Substitutions in a minibinder against a tail assembly chaperone

Target, a tail assembly chaperone or possibly one domain of it: MKEITKKIEYKGNEYKLVFNLNVMEEIQNKYGTVARWGEITDGGKKNEPNIKALRFGITCMINEGIEIDNDEKGTDIPLLTEKQVGRIISELGIEEVAEQMQSAVVDSTKSSEKNS

Starting binder, 63 residues: SEEELEEIEELLEITAEFMRQLLEFLMKSRKPGSPMYKLFMAMFEAFAFEYEELKKKKKKLES

In silico complex, binder last:
Amino acid sequence: MKEITKKIEYKGNEYKLVFNLNVMEEIQNKYGTVARWGEITDGGKKNEPNIKALRFGITCMINEGIEIDNDEKGTDIPLLTEKQVGRIISELGIEEVAEQMQSAVVDSTKSSEKNS
Amino acid sequence: SEEELEEIEELLEITAEFMRQLLEFLMKSRKPGSPMYKLFMAMFEAFAFEYEELKKKKKKLES
Repeated sequence: MKEITKKIEYKGNEYKLVFNLNVMEEIQNKYGTVARWGEITDGGKKNEPNIKALRFGITCMINEGIEIDNDEKGTDIPLLTEKQVGRIISELGIEEVAEQMQSAVVDSTKSSEKNS
Repeated sequence: SEEELEEIEELLEITAEFMRQLLEFLMKSRKPGSPMYKLFMAMFEAFAFEYEELKKKKKKLES
């Protein structure tokens, strides 16, 4: 098992992106299936990306990171609201946020590979 | 123990189900190479890795 080390910076704060089963279950609970979440986020038949769906996914990843840190350190740092995360997306852009999410997921697997 | 094996088998099922859902999106995607496609591909690979790790743990407990 490997730590997730990808971080997003916003207004001087660093937010760790964590990808795990908790995040996937939250997405599944919200959208019925993860496949449906992907279809909605990618724009489906409308060809327009769904910002609300993307925002929910990265909110889950940020807040899982905060919750893990709180548990490990005995702190009570508040989670971000989706409105606050929406401001992060507005500043960084949809493509950058999606790429940061991808990097966090990729990093979760690369640390366990044998060299290379 | 039998309880540990049951937990691992449950995790294997959950992991496999998410992999099937991710693959469903990837196969239906009209935007290969898009940020969402790349994200779902990374997610699939992460769960495939976790699936193999769970299989290793199961094998150790069965020996």

The site is mostly helical. Target residues F19, L21, M24, V34 and W37 supply a hydrophobic surface, bordered by E25 and Q28. The target helix carrying G38, E39 and D42 leads into a loop running through G43 to N47, and a stretch from M101 to S112 forms another side of the site.

The binder meets this with two helices joined by a loop. Its first helix presents F18, Q21, L22, E24 and F25, its loop presents K31, and its second helix presents M36, L39, F40, A42, M43, F47 and F49. Nothing here is measured at the bench: both the structures and the effects on binding are computed. Each variant is made from, and compared with, the best design up to that point, which I call the working design.

1. Given F47→G, the model expects diminished binding. F47, on the binder's second helix, rests against target F19, L21 and M24, and with glycine there the complex has no reliable predicted arrangement. Glycine removes the ring covering that hydrophobic patch and also tends to loosen a helix, so either effect could be responsible. F47 stays.

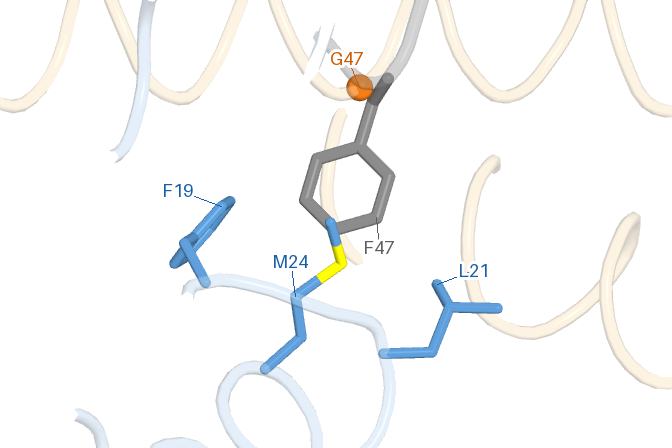
F47→G, with the old side chain in gray, the new residue in orange, and target F19, L21 and M24 in blue. In every panel, a dashed line is a polar contact in that particular model; the text counts only contacts that most of the models share.

2. The E24→A variant is assessed next, and its predicted binding is on par with that of the working design. The glutamate on the first helix leans on target A35, whereas alanine makes no lasting contact. A charged side chain against a lone methyl group probably contributes little. The substitution is not carried forward.

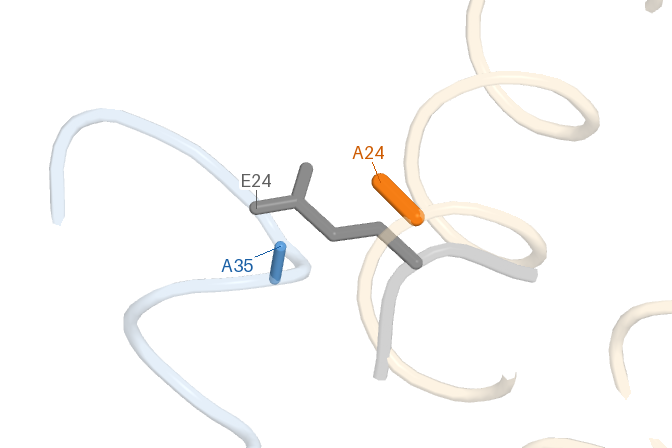
E24→A on the binder, shown with target A35.

3. The binder is modified through F25→E, and its computed affinity falls. The first-helix phenylalanine lies across target G38, E39 and D42, where the glycine leaves room for a flat ring. The model cannot place the glutamate variant with confidence. Plausibly it suffers both from losing the ring and from putting a negative charge beside two acidic residues. F25 is retained.

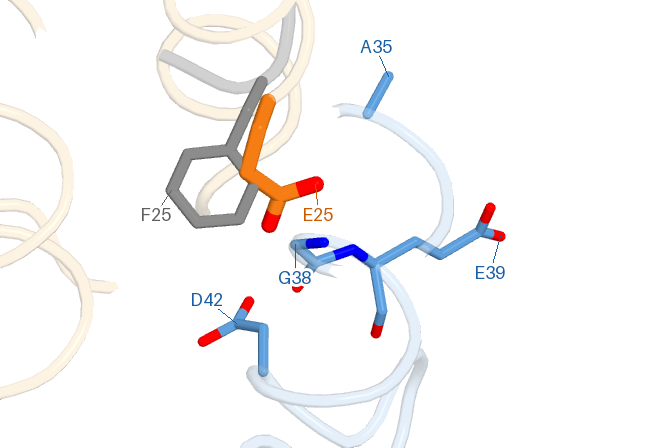
F25→E beside target A35, G38, E39 and D42.

4. On this prediction, T15→I would make binding stronger. Threonine at this first-helix position has no consistent contact, while isoleucine reaches target L21, which likely extends the hydrophobic interface. Further along, binder K31 picks up a hydrogen bond to the backbone of target K46. This variant becomes the working design.

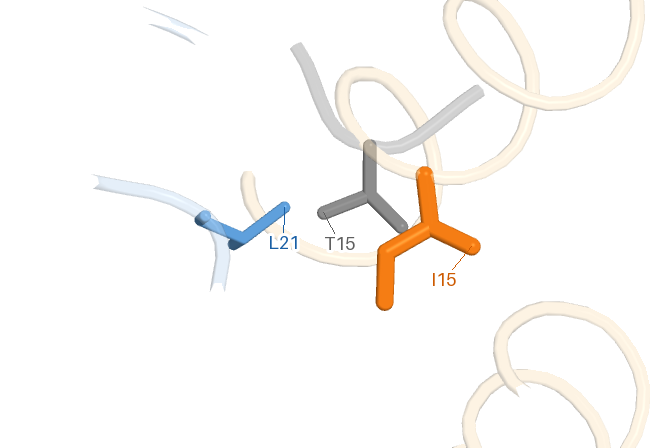
T15→I, shown with target L21.

5. The I14→A/F25→W/A42→P variant, modelled in complex with the target, is seemingly a much weaker binder. Beforehand, I14 touches target L21, F25 covers target G38, E39 and D42, and A42 meets target V105. Afterwards there is no trustworthy binding mode. Proline within the second helix is a natural suspect because it interrupts backbone hydrogen bonding, but the smaller alanine and bulkier tryptophan could also contribute. None is kept.

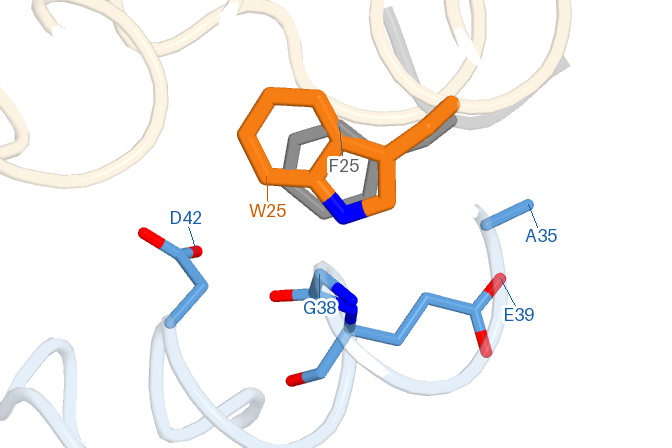
The F25→W substitution with target A35, G38, E39 and D42.

6. Taken alone, I14→K is predicted to leave binding about as tight as in the working design. This first-helix position exchanges packing on target L21 for a salt bridge with target E25, and the two may roughly cancel. Binder K31 also gains contact with target N47 while losing its hydrogen bond to the target K46 backbone. The working design is unchanged.

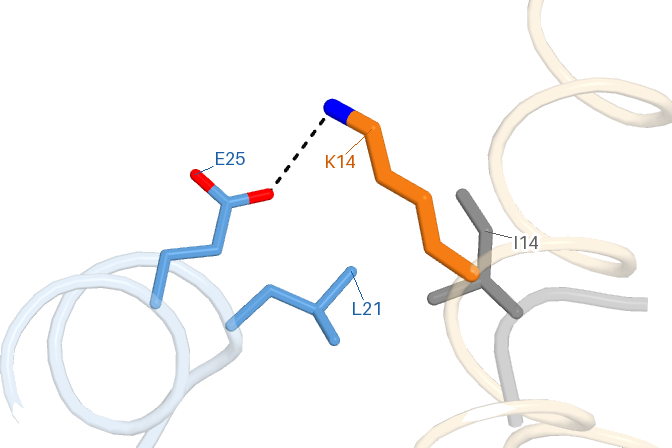
I14→K with target L21 and E25.

7. Given L39→F/F40→Y/E50→Q, the model expects greatly diminished binding. All three are on the second helix. L39 sits against target M101 and Q102, F40 sits against target V34, W37 and G38, and E50 has no regular partner. The variant finds no convincing position on the target. A larger ring at 39 or a buried hydroxyl at 40 might disturb a close fit, but the effects cannot be separated. The set is discarded.

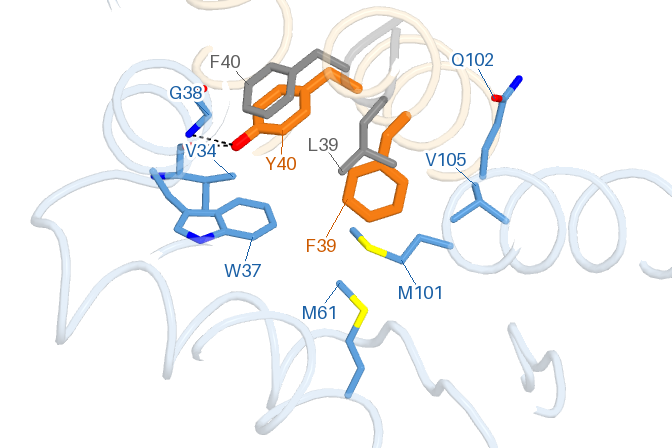
L39→F/F40→Y among target V34, W37, G38, M61, M101, Q102 and V105.

8. For the L11→K/I14→K/K31→R variant, predicted binding is stronger than that of the working design. K11 lies against target L21, which leucine only grazed, and K14 keeps the L21 contact while forming a salt bridge with target E25. In the loop, K31 had hydrogen bonds to the backbone of target D42 and K46. R31 keeps the first, adds a salt bridge with D42, and both touches and hydrogen bonds to target N47. Arginine's broad, charged head suits such a polar cluster, though this variant cannot apportion the credit. All three are carried forward.

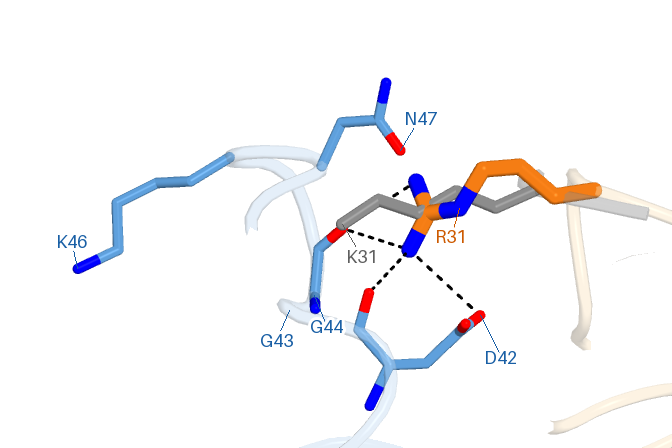
The K31→R substitution with target D42, G43, G44, K46 and N47.

9. Through K14→Y, the binder's computed affinity falls sharply. Tyrosine still contacts target L21 and E25, but the salt bridge is gone. That loss is unlikely to be the whole explanation, since isoleucine, with no salt bridge either, matches lysine in variant 6. A bulky, rigid ring may fit poorly here, but the contacts do not account for the size of the drop. K14 stays.

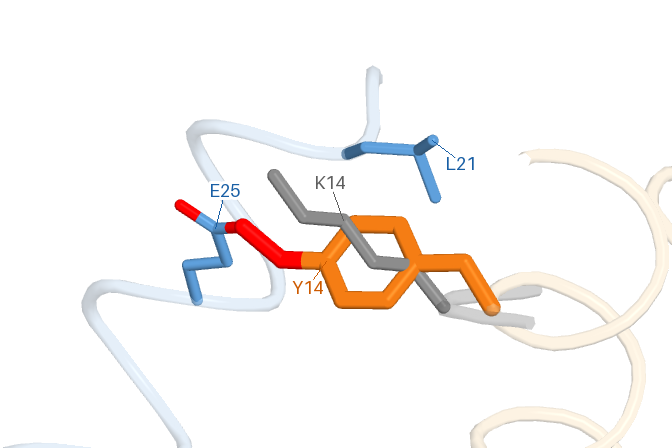
K14→Y next to target L21 and E25.

10. On this prediction, R30→P would strengthen binding. The arginine in the binder's loop has no stable contact, whereas proline settles against target K45. Proline may also hold the loop in a useful shape, and removing a positive charge near a target lysine could help. P30 joins the working design.

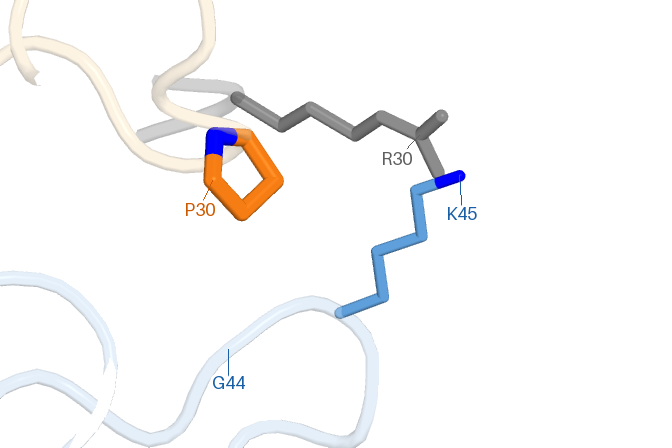
R30→P with target G44 and K45.

11. Modelled with the target, the F18→R/L22→V/P30→S variant appears to be a far weaker binder. F18 normally spans target L21, M24, E25, Q28 and V34, with L22 on target M24 and P30 on target K45. No dependable complex emerges once they are replaced. Putting a charge where a ring is so closely surrounded is probably costly, although the shorter valine and more flexible serine may share the blame. All three are dropped.

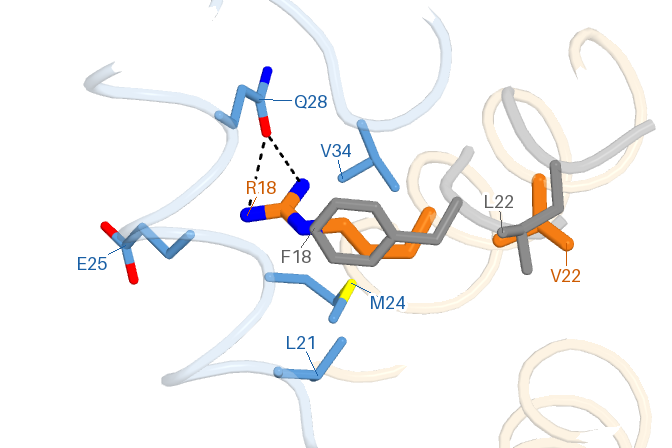
F18→R/L22→V with target L21, M24, E25, Q28 and V34.

12. Taken alone, L22→I is expected to give tighter binding than the working design has. Leucine on the first helix packs against target M24, yet isoleucine only brushes it. Elsewhere, binder F49 gains contact with target S112 and binder M43 loses contact with target W37. These shifts offer no clear explanation for the gain. I22 is carried forward.

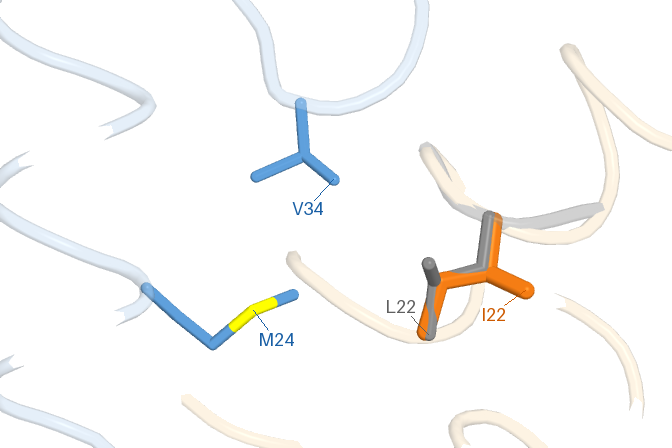
L22→I with target M24 and V34.

13. Given L39→K, the model expects much poorer binding. In the working design, this second-helix leucine nestles among target W37, M101 and Q102, and the lysine variant cannot be placed reliably. The likely reason is that a charged amine must shed water to enter a largely hydrophobic recess, with no acid among those neighbours to compensate. L39 is retained.

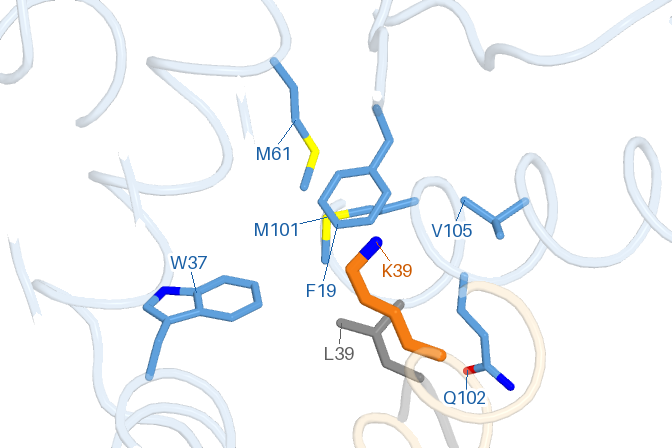
L39→K among target F19, W37, M61, M101, Q102 and V105.

14. The M27→A/R31→K/F49→S variant is assessed here, and its predicted binding is far weaker than that of the working design. Position 27 has no persistent target contact either way. K31 still hydrogen bonds to the target D42 backbone and gains a hydrogen bond to target N47, but it lacks arginine's salt bridge to D42 and bond to the target G44 backbone. S49 gives up the ring's packing on target T109 and S112, and binder F25 loses touch with target D42. Several losses may add up, and none of the substitutions is kept.

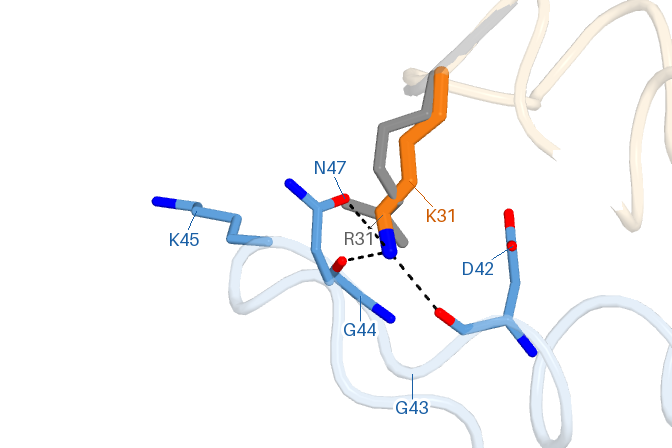
The R31→K substitution with target D42, G43, G44, K45 and N47.

15. With the binder modified through K11→Y/F25→Y/F49→S, its modelled affinity falls. By now K11 only skims target L21, and Y11 does the same. Y25 preserves the packing on target A35, G38, E39 and D42 and adds a hydrogen bond to D42, while binder S34 loses its own bond to that residue. Binder M36 gains contact with target G38, but S49 again leaves target T109 and S112. F49→S is common to this variant and the previous one, which casts suspicion on it without isolating it. The working design stands.

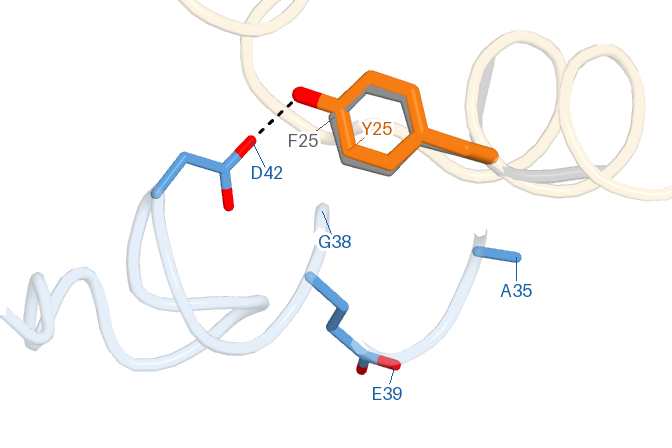
The F25→Y substitution with target A35, G38, E39 and D42.

16. On this prediction, M36→Q would make binding weaker. Methionine, early in the second helix, contacts target W37, T41 and D42. Glutamine keeps the last two and hydrogen bonds to T41, but loses W37. Binder P30 gains contact with target G44, while binder R31, L39 and F49 lose links to target G44, Q102 and S112 respectively. The new polar bond apparently does not repay the lost packing, so M36 stays.

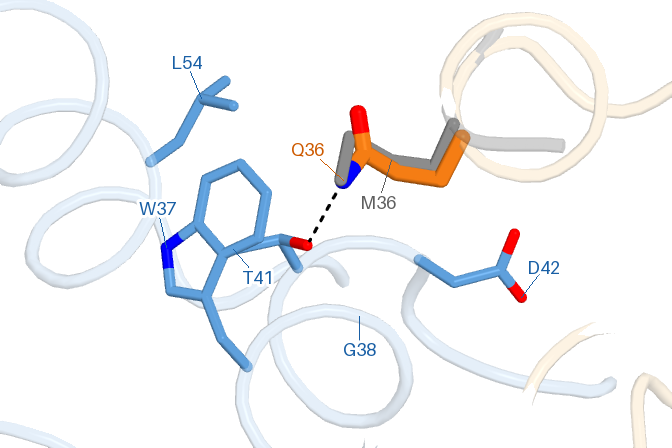
M36→Q with target W37, G38, T41, D42 and L54.

17. The K38→E variant, modelled in the complex, is seemingly no different as a binder. Either side chain at this second-helix position only just reaches target Q102, which probably explains why reversing the charge matters so little. Binder F49 loses its contact with target S112 at no evident cost. The working design keeps K38.

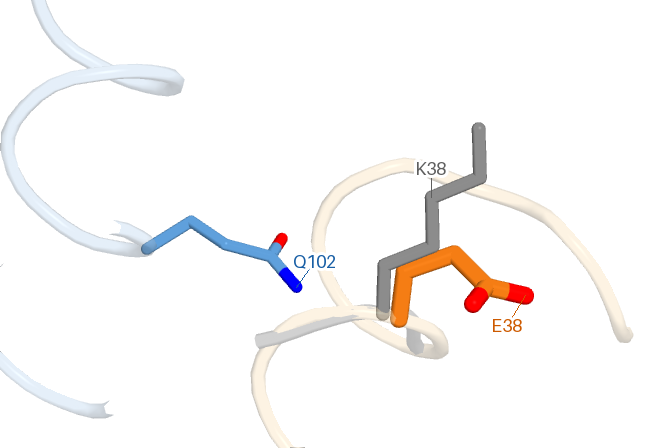
K38→E on the binder, shown with target Q102.

18. Taken alone, the R31→K variant is predicted to bind less tightly than the working design. Lysine touches target D42 and N47 and hydrogen bonds to both, through the backbone in the case of D42. Missing are the D42 salt bridge and the bond to the target G44 backbone. Since the charge is unchanged, arginine's advantage probably lies in its reach and its ability to donate several hydrogen bonds across a flat group. R31 stays.

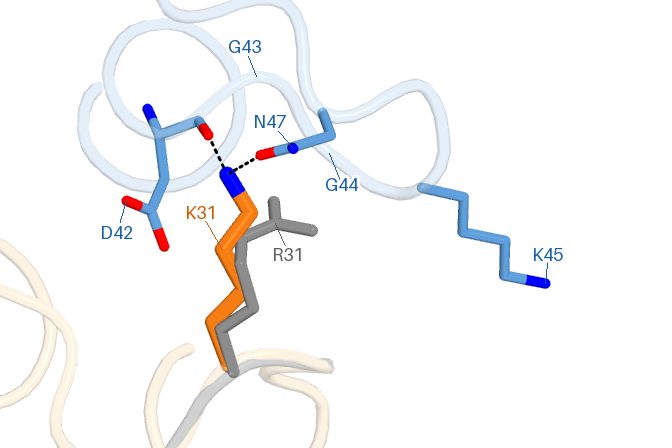
R31→K beside target D42, G43, G44, K45 and N47.

19. Given F25→L, the model expects markedly diminished binding. Leucine still meets target A35, G38 and E39 but no longer reaches D42. Binder E24, S34 and M36 lose their respective contacts with target A35, D42 and W37, while binder Q21 and P35 gain contacts with target A35 and E95. Hydrophobicity alone seems insufficient here, and the flat ring may help seat its neighbours as well. F25 is retained.

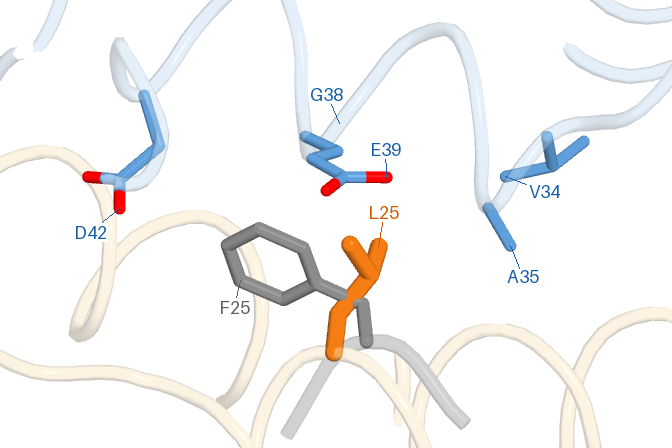
F25→L with target V34, A35, G38, E39 and D42.

The best design overall is variant 12, which carries L11→K/I14→K/T15→I/L22→I/R30→P/K31→R. It is predicted to bind far better than the starting design, and its interface is modelled with confidence.

Final sequence: SEEELEEIEEKLEKIAEFMRQILEFLMKSPRPGSPMYKLFMAMFEAFAFEYEELKKKKKKLES

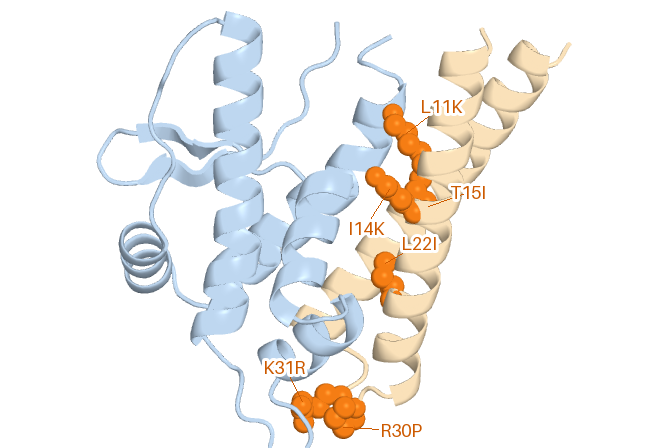
The whole final complex, with the target in pale blue, the binder in pale orange and the side chains that differ from the start as orange spheres.

Against this target, the predictions favor a hydrophobic core with specific polar contacts at its edge. Single substitutions support phenylalanine at binder position 25, over target G38, and at 47, against target F19, L21 and M24. They also support methionine at 36 and leucine at 39 beside target W37, isoleucine at 15 on target L21, and isoleucine at 22 for reasons that remain unclear. Binder F18, F40 and F49 look worth keeping for their packing, although they are only ever changed in combination.

In the binder's loop, the predictions favor proline at 30 and arginine at 31, facing target D42 through N47. Lysine at 14 pairs with target E25, though by itself it does no better than isoleucine, and positions 24 and 38 tolerate the substitutions tried. The changes to avoid, by these predictions, are a charge at 25 or 39, removal of the ring at 25 or 47, tyrosine at 14, glutamine at 36, and lysine in place of arginine at 31.